# Side-chain swaps in a nanobody against a DUF2442 protein

The target is a DUF2442 domain-containing protein from Haliscomenobacter sp.

Target sequence: MIHLIKSILHVEPYTITVRYNTGEILAIPFKERLQTWATSPDSPFSQLLQEDYFTQVQLDPEAETLVWPNGLDFCPDTLHDWALEAATPVSATPH

Starting nanobody, numbered sequentially along the chain: QVQLVESGGGLVQAGGSLRLSCAASGSISSIKIAGWYRQAPGKQRELVAAILSVGTTDYADSVKGRFTISRDNAKNTVYLQMNSLKPGDTAVYYCNLGETLTPGGGGYWGQGTQVTVSS

This is the structural model for those sequences.
């Protein structure tokens, strides 16, 4: 099954809530992965750790995934996996 | 456990209006996402509208401009105002609440309410 992002519903540093082509609405966590990949100050991942830059995310209407002004994007199936991984335990629901 | 009770469905002529309600047995103030799905016979359940606790709304293209989702945390109720109804809006409408909405998965689901739009 191919997962494609149809809309961005909310952006906060560093979680993006999106609607998928499946009708799912999921919260995608970025922080820990960005921290792991931002190994130098000139890494494009280090830009995304700047809160005001992170919120400049846009939906790429052709690829149907998230893209930032520096050209960094992510596979929407990978983002879907991240969102489900964060929510996998029933007790993973906050509160 | 939160229970959901849907109401407001019925038979209506094309061009008419209905307001669906989804009443929760407990507080919804901590629930991040509320949404309405619909399912017509022989079709997959599709998202109609969603509202986030931060106030953001999203709509299926087929209903945009005609339907309005809202929530009233004081009454623990989610609404779907449906205007300019068309025969193609005929379906069972389901309410869903959760930290995420997954049509085949977790979250709190209502039992559904039938909407029938005659031409």
């Amino acid at each position: 099954m191919i997962h494609l992002i149809k809309s961005i519903l909310h952006v906060e540093p560093y979680t993006i809530t999106v609607r998928y082509n499946t009708g799912e609405i999921l919260a995608i966590p970025f922080k820990e992965r960005l921290q792991t990949w931002a190994t130098s100050p000139d890494s494009p991942f280090s830009q995304l750790l700047q809160e005001d830059y992170f919120t400049q995310v846009q939906l790429d209407p052709e690829a149907e995934t998230l893209v930032w002004p520096n050209g960094l994007d992510f596979c929407p199936d990978t983002l879907h996996d991240w969102a489900l991984e964060a929510a996998t335990p029933v007790s993973a629901t906050p509160h | 456990q939160v229970q959901l009770v849907e109401s407001g469905g019925g038979l209506v002529q094309a061009g008419g209006s209905l307001r669906l309600s989804c009443a929760a047995s407990g507080s919804i103030s901590s629930i991040k996402i509320a949404g309405w799905y619909r399912q017509a016979p022989g079709k997959q359940r599709e998202l109609v509208a969603a509202i986030l606790s931060v106030g953001t709304t999203d709509y299926a293209d087929s209903v945009k401009g005609r339907f309005t989702i809202s929530r009233d945390n004081a009454k623990n109720t989610v609404y779907l105002q449906m205007n300019s109804l068309k025969p193609g809006d005929t379906a069972v409408y389901y309410c869903n609440l959760g930290e995420t909405l997954t049509p085949g998965g977790g979250g709190y689901w209502g039992q559904g309410t039938q909407v029938t739009v005659s031409s």

Every structure and binding outcome here comes from a computer prediction, not a measurement.

## 1. Three swaps in CDR3

What happens when the binder takes glycine 98 to alanine, threonine 102 to phenylalanine and proline 103 to isoleucine? Gly98 has no steady contact, Thr102 touches the target's Glu24, and Pro103 meets its Gly23 and Glu24.

Computed binding goes up sharply, and this mutant becomes the parent sequence. Phe102 reaches the target's Glu24, Leu26, Leu84 and Ala87, while Ala98 makes no steady contact. Ile103 lies against target Ile25 and forms a backbone hydrogen bond with it, which proline cannot donate. The binder's Leu101 shifts its backbone bond from Ile25 to Ala27; its Thr56 loses a hydrogen bond to Leu9, and its Thr100 leaves Leu26. Nonpolar burial and backbone pairing probably help, though no single swap can be credited.

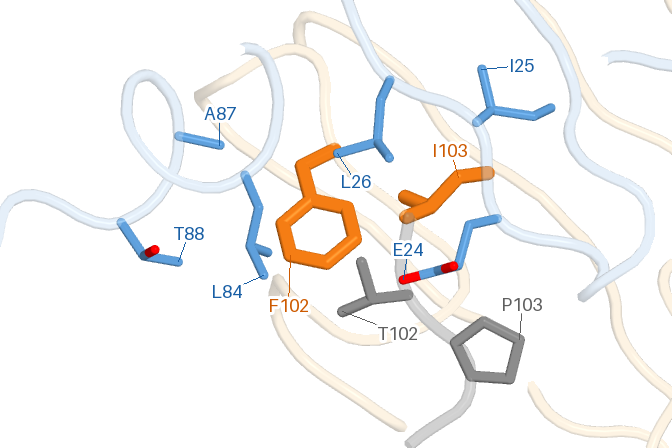
Threonine 102 to phenylalanine and proline 103 to isoleucine near target Ile25, Leu26 and Leu84, with old side chains gray, new ones orange and target residues blue. Only one of the repeated predictions is pictured each time, with dashes for its possible hydrogen bonds; the text follows the consensus of the predictions, so the two can differ.

## 2. Position 52

What does leucine 52 to phenylalanine do? This CDR2 leucine rests on the target's Leu9 and Thr17.

Predicted binding is much weaker, and no reliable pose emerges. The rigid ring may be too bulky here.

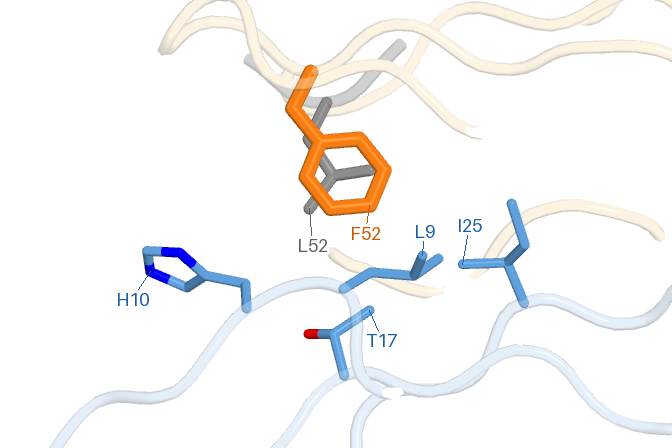
Leucine 52 to phenylalanine beside target Leu9, His10 and Thr17.

## 3. Positions 52, 56 and 102

How about leucine 52 to tryptophan, threonine 56 to leucine and phenylalanine 102 to tyrosine? On the target, Leu52 touches Leu9 and Thr17, Thr56 touches Leu9, and Phe102 spans Glu24, Leu26, Leu84 and Ala87.

The mutant is predicted to bind far worse, with its placement uncertain. Tryptophan could crowd position 52, as phenylalanine may have, but any of the swaps could contribute.

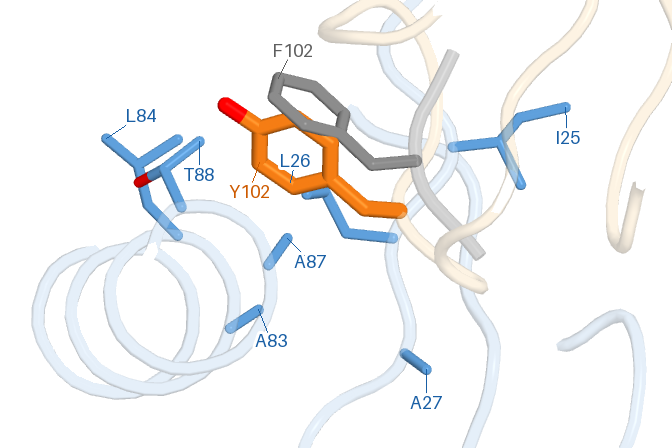
Phenylalanine 102 to tyrosine, overlaid on the parent's pose near target Leu26, Leu84 and Ala87.

## 4. Positions 50, 58 and 101

What follows from alanine 50 to valine, aspartate 58 to asparagine and leucine 101 to valine? Ala50 grazes target Ile25, Asp58 touches target Leu9 and forms a salt bridge with Arg19, and Leu101 pairs with target Ala27.

Computed binding drops steeply, leaving no trustworthy pose. Neutral asparagine cannot keep the salt bridge, one plausible cost among three changes.

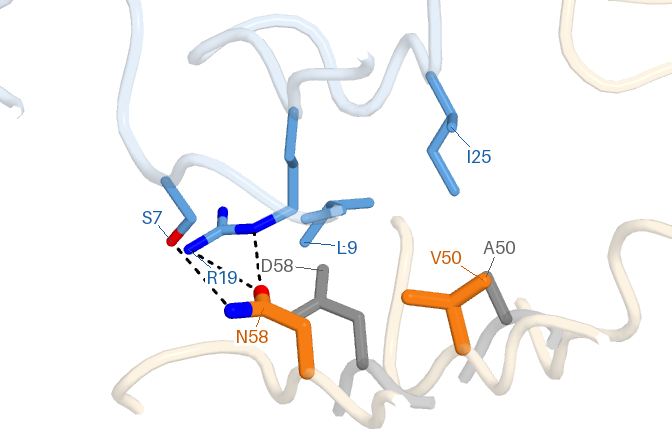
Aspartate 58 to asparagine and alanine 50 to valine near target Leu9, Arg19 and Ile25.

## 5. Position 102

How does phenylalanine 102 to methionine fare? The ring lies against the target's Glu24 and Leu26 on a strand, and its Leu84 and Ala87 on a helix.

Predicted binding is far weaker. Met102 keeps the nonpolar partners but loses Glu24. A slim, flexible chain probably fills this site less well than a broad ring.

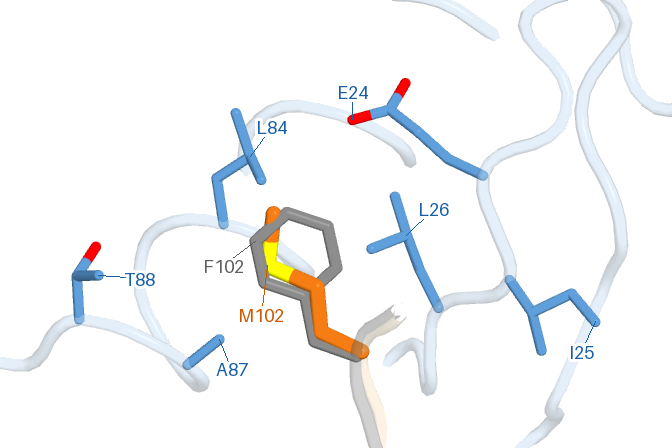
Phenylalanine 102 to methionine among target Glu24, Leu26, Leu84 and Ala87.

## 6. Positions 52, 101 and 104

What about leucine 52 to tyrosine, leucine 101 to valine and glycine 104 to isoleucine? Leu52 meets target Leu9 and Thr17, Leu101 meets target Ala27, and Gly104 brushes target Gly23 and Glu24.

This mutant is predicted to bind much worse and has no dependable pose. A ring at 52 is again a suspect, though its effect cannot be separated from the others.

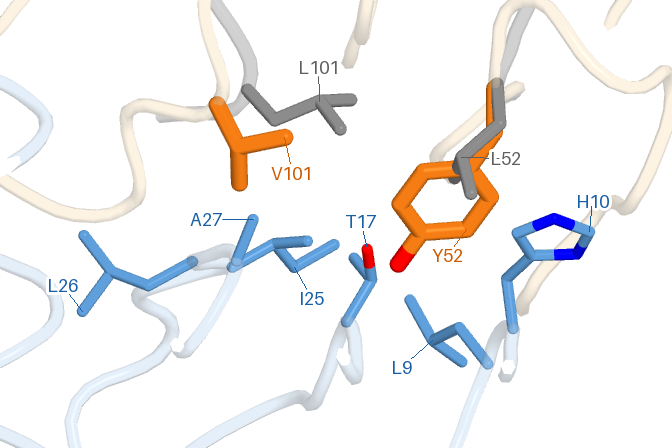
Leucine 101 to valine and leucine 52 to tyrosine, overlaid on the parent's pose near target Leu9, Thr17 and Ala27.

## 7. Position 101

Does leucine 101 to isoleucine matter? The leucine sits against the target's Ala27, and their backbones share a hydrogen bond.

Computed binding goes up, and the swap joins the parent sequence. Ile101 keeps both interactions and adds contact with target Leu26. Branching near the backbone suits strand pairing and may improve the fit. Valine branches similarly, but it is shorter and appears only alongside other swaps.

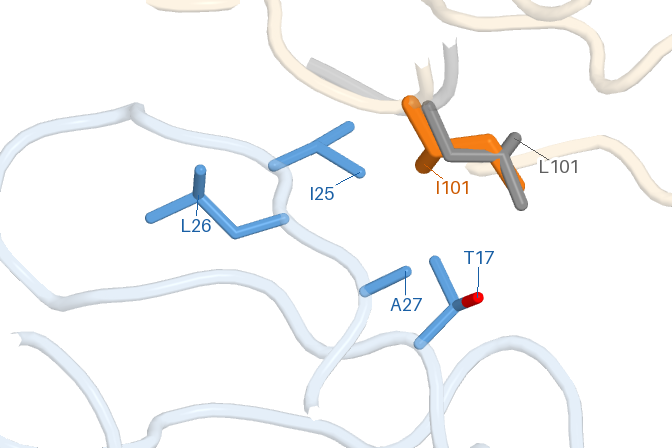
Leucine 101 to isoleucine beside target Ile25, Leu26 and Ala27.

## 8. Positions 52, 102 and 104

What comes of leucine 52 to isoleucine, phenylalanine 102 to leucine and glycine 104 to leucine? Leu52 now touches target His10 and Thr17, Phe102 spans the target's strand and helix, and Gly104 skims its Gly23 and Glu24.

Predicted binding is much weaker, with no convincing placement. All the new side chains are nonpolar, which suggests that shape matters too.

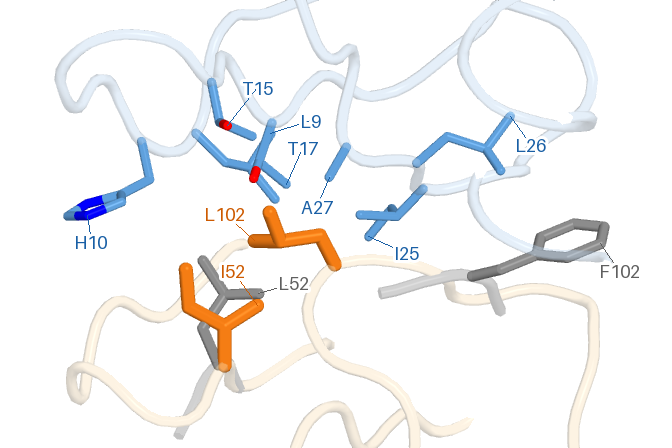
Phenylalanine 102 to leucine and leucine 52 to isoleucine, overlaid on the parent's pose near target His10, Thr17 and Leu26.

## 9. Position 104

What does glycine 104 to glutamine do alone? The glycine makes only glancing contact with target Gly23 and Glu24.

Computed binding falls a long way, and the pose becomes uncertain. Such faint contacts do not explain the loss. The loop may need glycine's flexibility or small size.

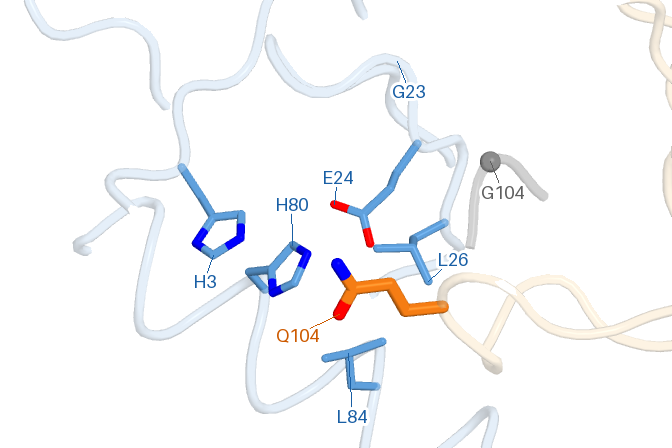
Glycine 104 to glutamine, overlaid on the parent's pose near target Gly23 and Glu24.

## 10. Position 33

How does isoleucine 33 to leucine turn out? This CDR1 residue leans on the target's Ile25.

The mutant is predicted to bind far worse, without a reliable pose. The two side chains are isomers, so the position of the branch probably matters.

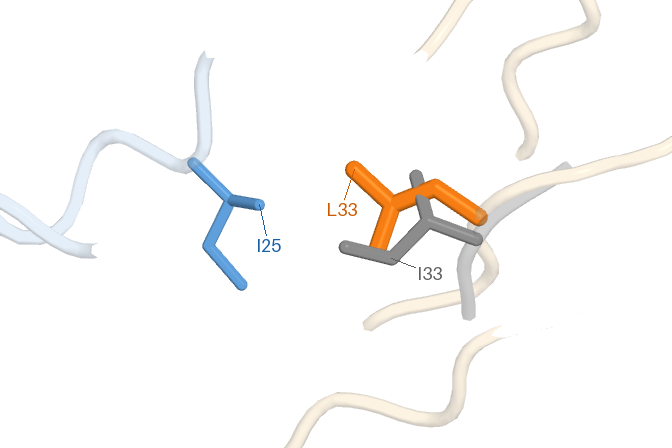
Isoleucine 33 to leucine beside target Ile25.

## 11. Position 56

What changes with threonine 56 to serine? The threonine only brushes the target's Leu9 and His10.

Predicted binding stays about the same, and the parent sequence keeps threonine. Ser56 forms hydrogen bonds with target His10 and the backbone of Leu9, and the binder's Asp58 gains one with target Ser7. Such bonds may simply replace bonds to water.

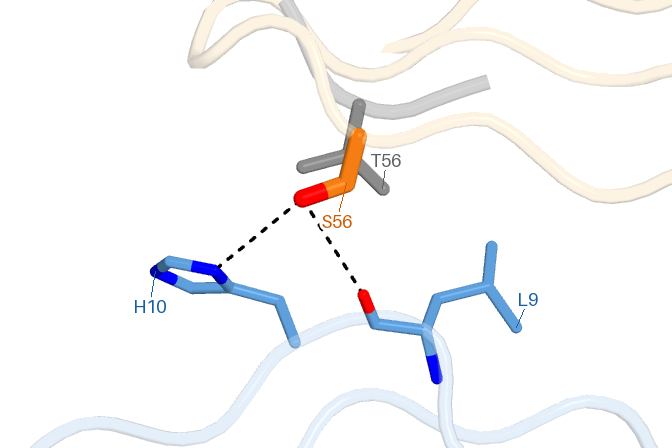
Threonine 56 to serine beside target Leu9 and His10.

## 12. Position 103

What about isoleucine 103 to phenylalanine? The isoleucine meets target Ile25 through both its side chain and a backbone hydrogen bond.

Computed binding goes down sharply, and no credible pose is found. The larger ring may disturb the backbone pairing.

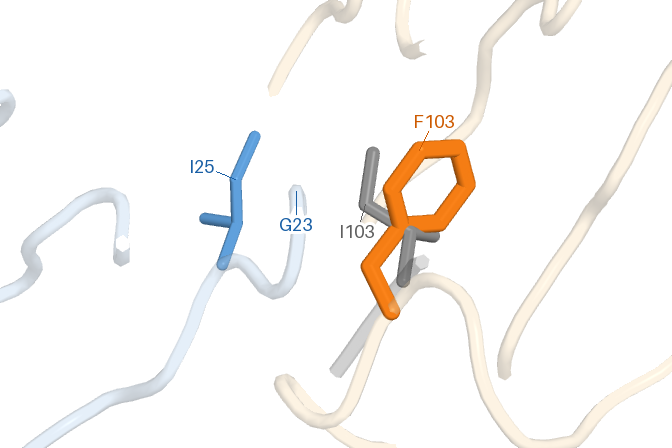
Isoleucine 103 to phenylalanine near target Gly23 and Ile25.

## 13. Positions 102, 103 and 104

What results from phenylalanine 102 to tyrosine, isoleucine 103 to glutamate and glycine 104 to glutamine? These binder residues line the target from Gly23 to Leu26, with Phe102 also reaching Leu84 and Ala87.

Predicted binding is far weaker and the placement doubtful. Gln104 is damaging by itself, so this says little about the other swaps.

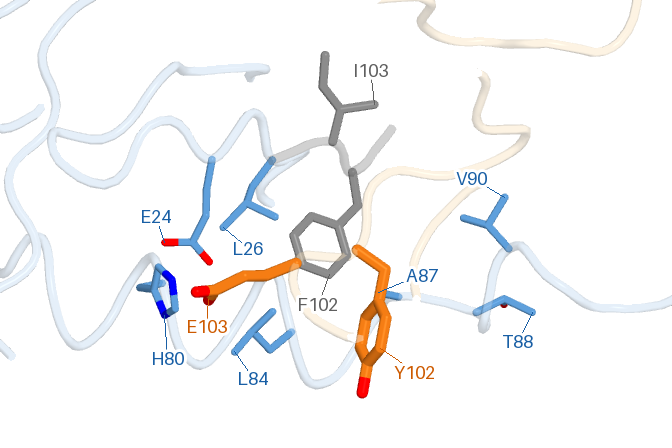
Phenylalanine 102 to tyrosine and isoleucine 103 to glutamate near target Glu24, Leu26 and Leu84.

## 14. Position 102

How does phenylalanine 102 to lysine compare? The ring touches the target's acidic Glu24 and its nonpolar Leu26, Leu84 and Ala87.

The mutant is predicted to bind much worse. Lys102 retains only Leu26 and Ala87, with no salt bridge to Glu24. Elsewhere, the binder's Asp58 gains close contact with target Arg19 while its Leu47 loses it. Like methionine, lysine probably underfills the site, and its charge may add a penalty.

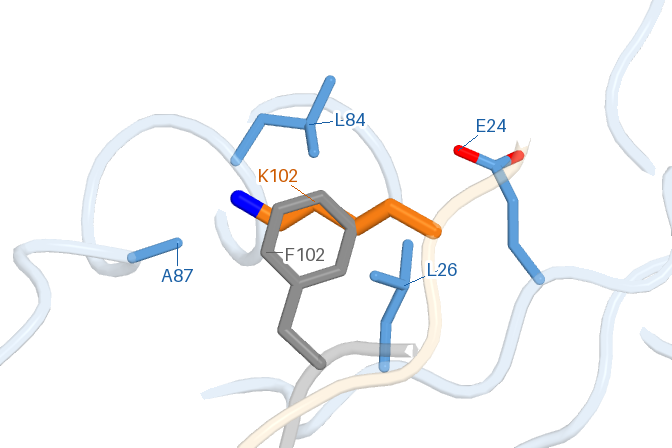
Phenylalanine 102 to lysine among target Glu24, Leu26, Leu84 and Ala87.

## 15. Positions 33, 52 and 58

What happens with isoleucine 33 to valine, leucine 52 to isoleucine and aspartate 58 to arginine? On the target, Ile33 touches Ile25, Leu52 touches His10 and Thr17, and Asp58 meets Leu9 and pairs with Arg19.

Computed binding drops heavily, with no settled pose. Arg58 could repel the target's Arg19, although the other swaps may share the blame.

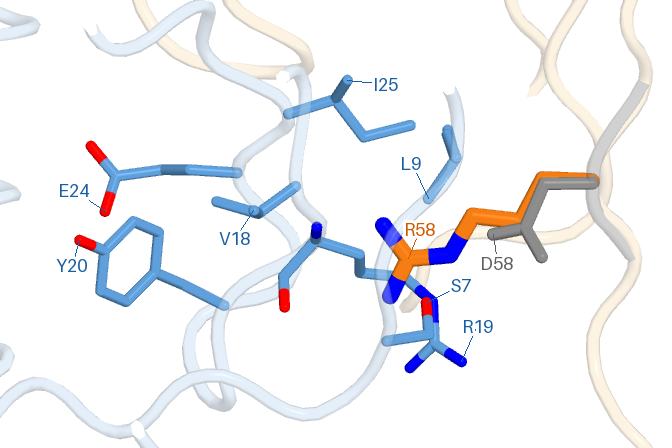
Aspartate 58 to arginine, overlaid on the parent's pose near target Ser7, Leu9 and Arg19.

## 16. Positions 56, 102 and 104

What do threonine 56 to tryptophan, phenylalanine 102 to methionine and glycine 104 to lysine do together? Thr56 grazes target Leu9 and His10, Phe102 spans the target's strand and helix, and Gly104 skims its Gly23 and Glu24.

Predicted binding is much weaker, and the pose is unresolved. Met102 already fares poorly alone, and the two enlarged side chains may add crowding.

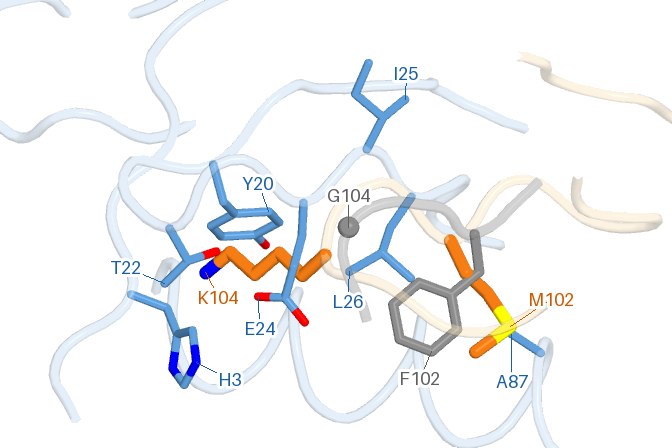
Phenylalanine 102 to methionine and glycine 104 to lysine, overlaid on the parent's pose near target Glu24, Leu26 and Ala87.

## What this target wants

The best design is mutant 7, carrying Ala98, Ile101, Phe102 and Ile103. It is predicted to bind far better than the starting nanobody, with a confidently modelled interface.

Final sequence: QVQLVESGGGLVQAGGSLRLSCAASGSISSIKIAGWYRQAPGKQRELVAAILSVGTTDYADSVKGRFTISRDNAKNTVYLQMNSLKPGDTAVYYCNLAETIFIGGGGYWGQGTQVTVSS

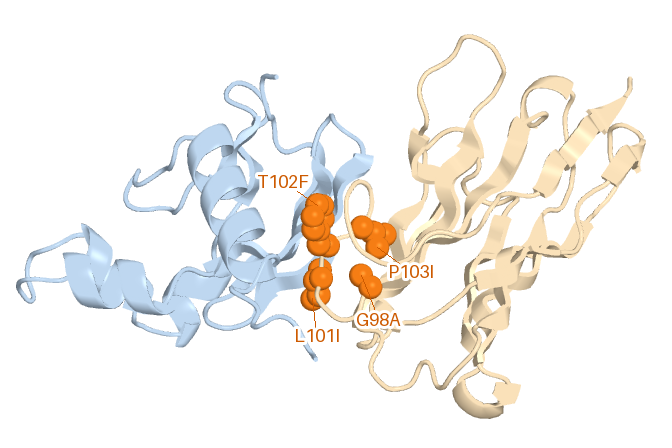
The final complex, with the target pale blue, the binder pale orange and side chains that differ from the start as orange spheres.

The predictions favor a CDR3 that pairs with the target's strand: Ile101 bonds to the backbone of Ala27, and Ile103 to that of Ile25. Between them, Phe102 covers the target's Glu24, Leu26, Leu84 and Ala87.

They also favor keeping binder Ile33 against Ile25, Leu52 against His10 and Thr17, and Gly104 in the loop. An acidic residue at 58 suits target Arg19, though it is never changed alone. The binder's Tyr37, Leu47 and Val54 add contacts but go untested, while position 56 accepts serine or threonine.

The computed results argue against rings at 52 or 103, flexible chains at 102, leucine at 33 and bulk at 104. Close nonpolar fit appears to count for more than extra hydrogen bonds around position 56.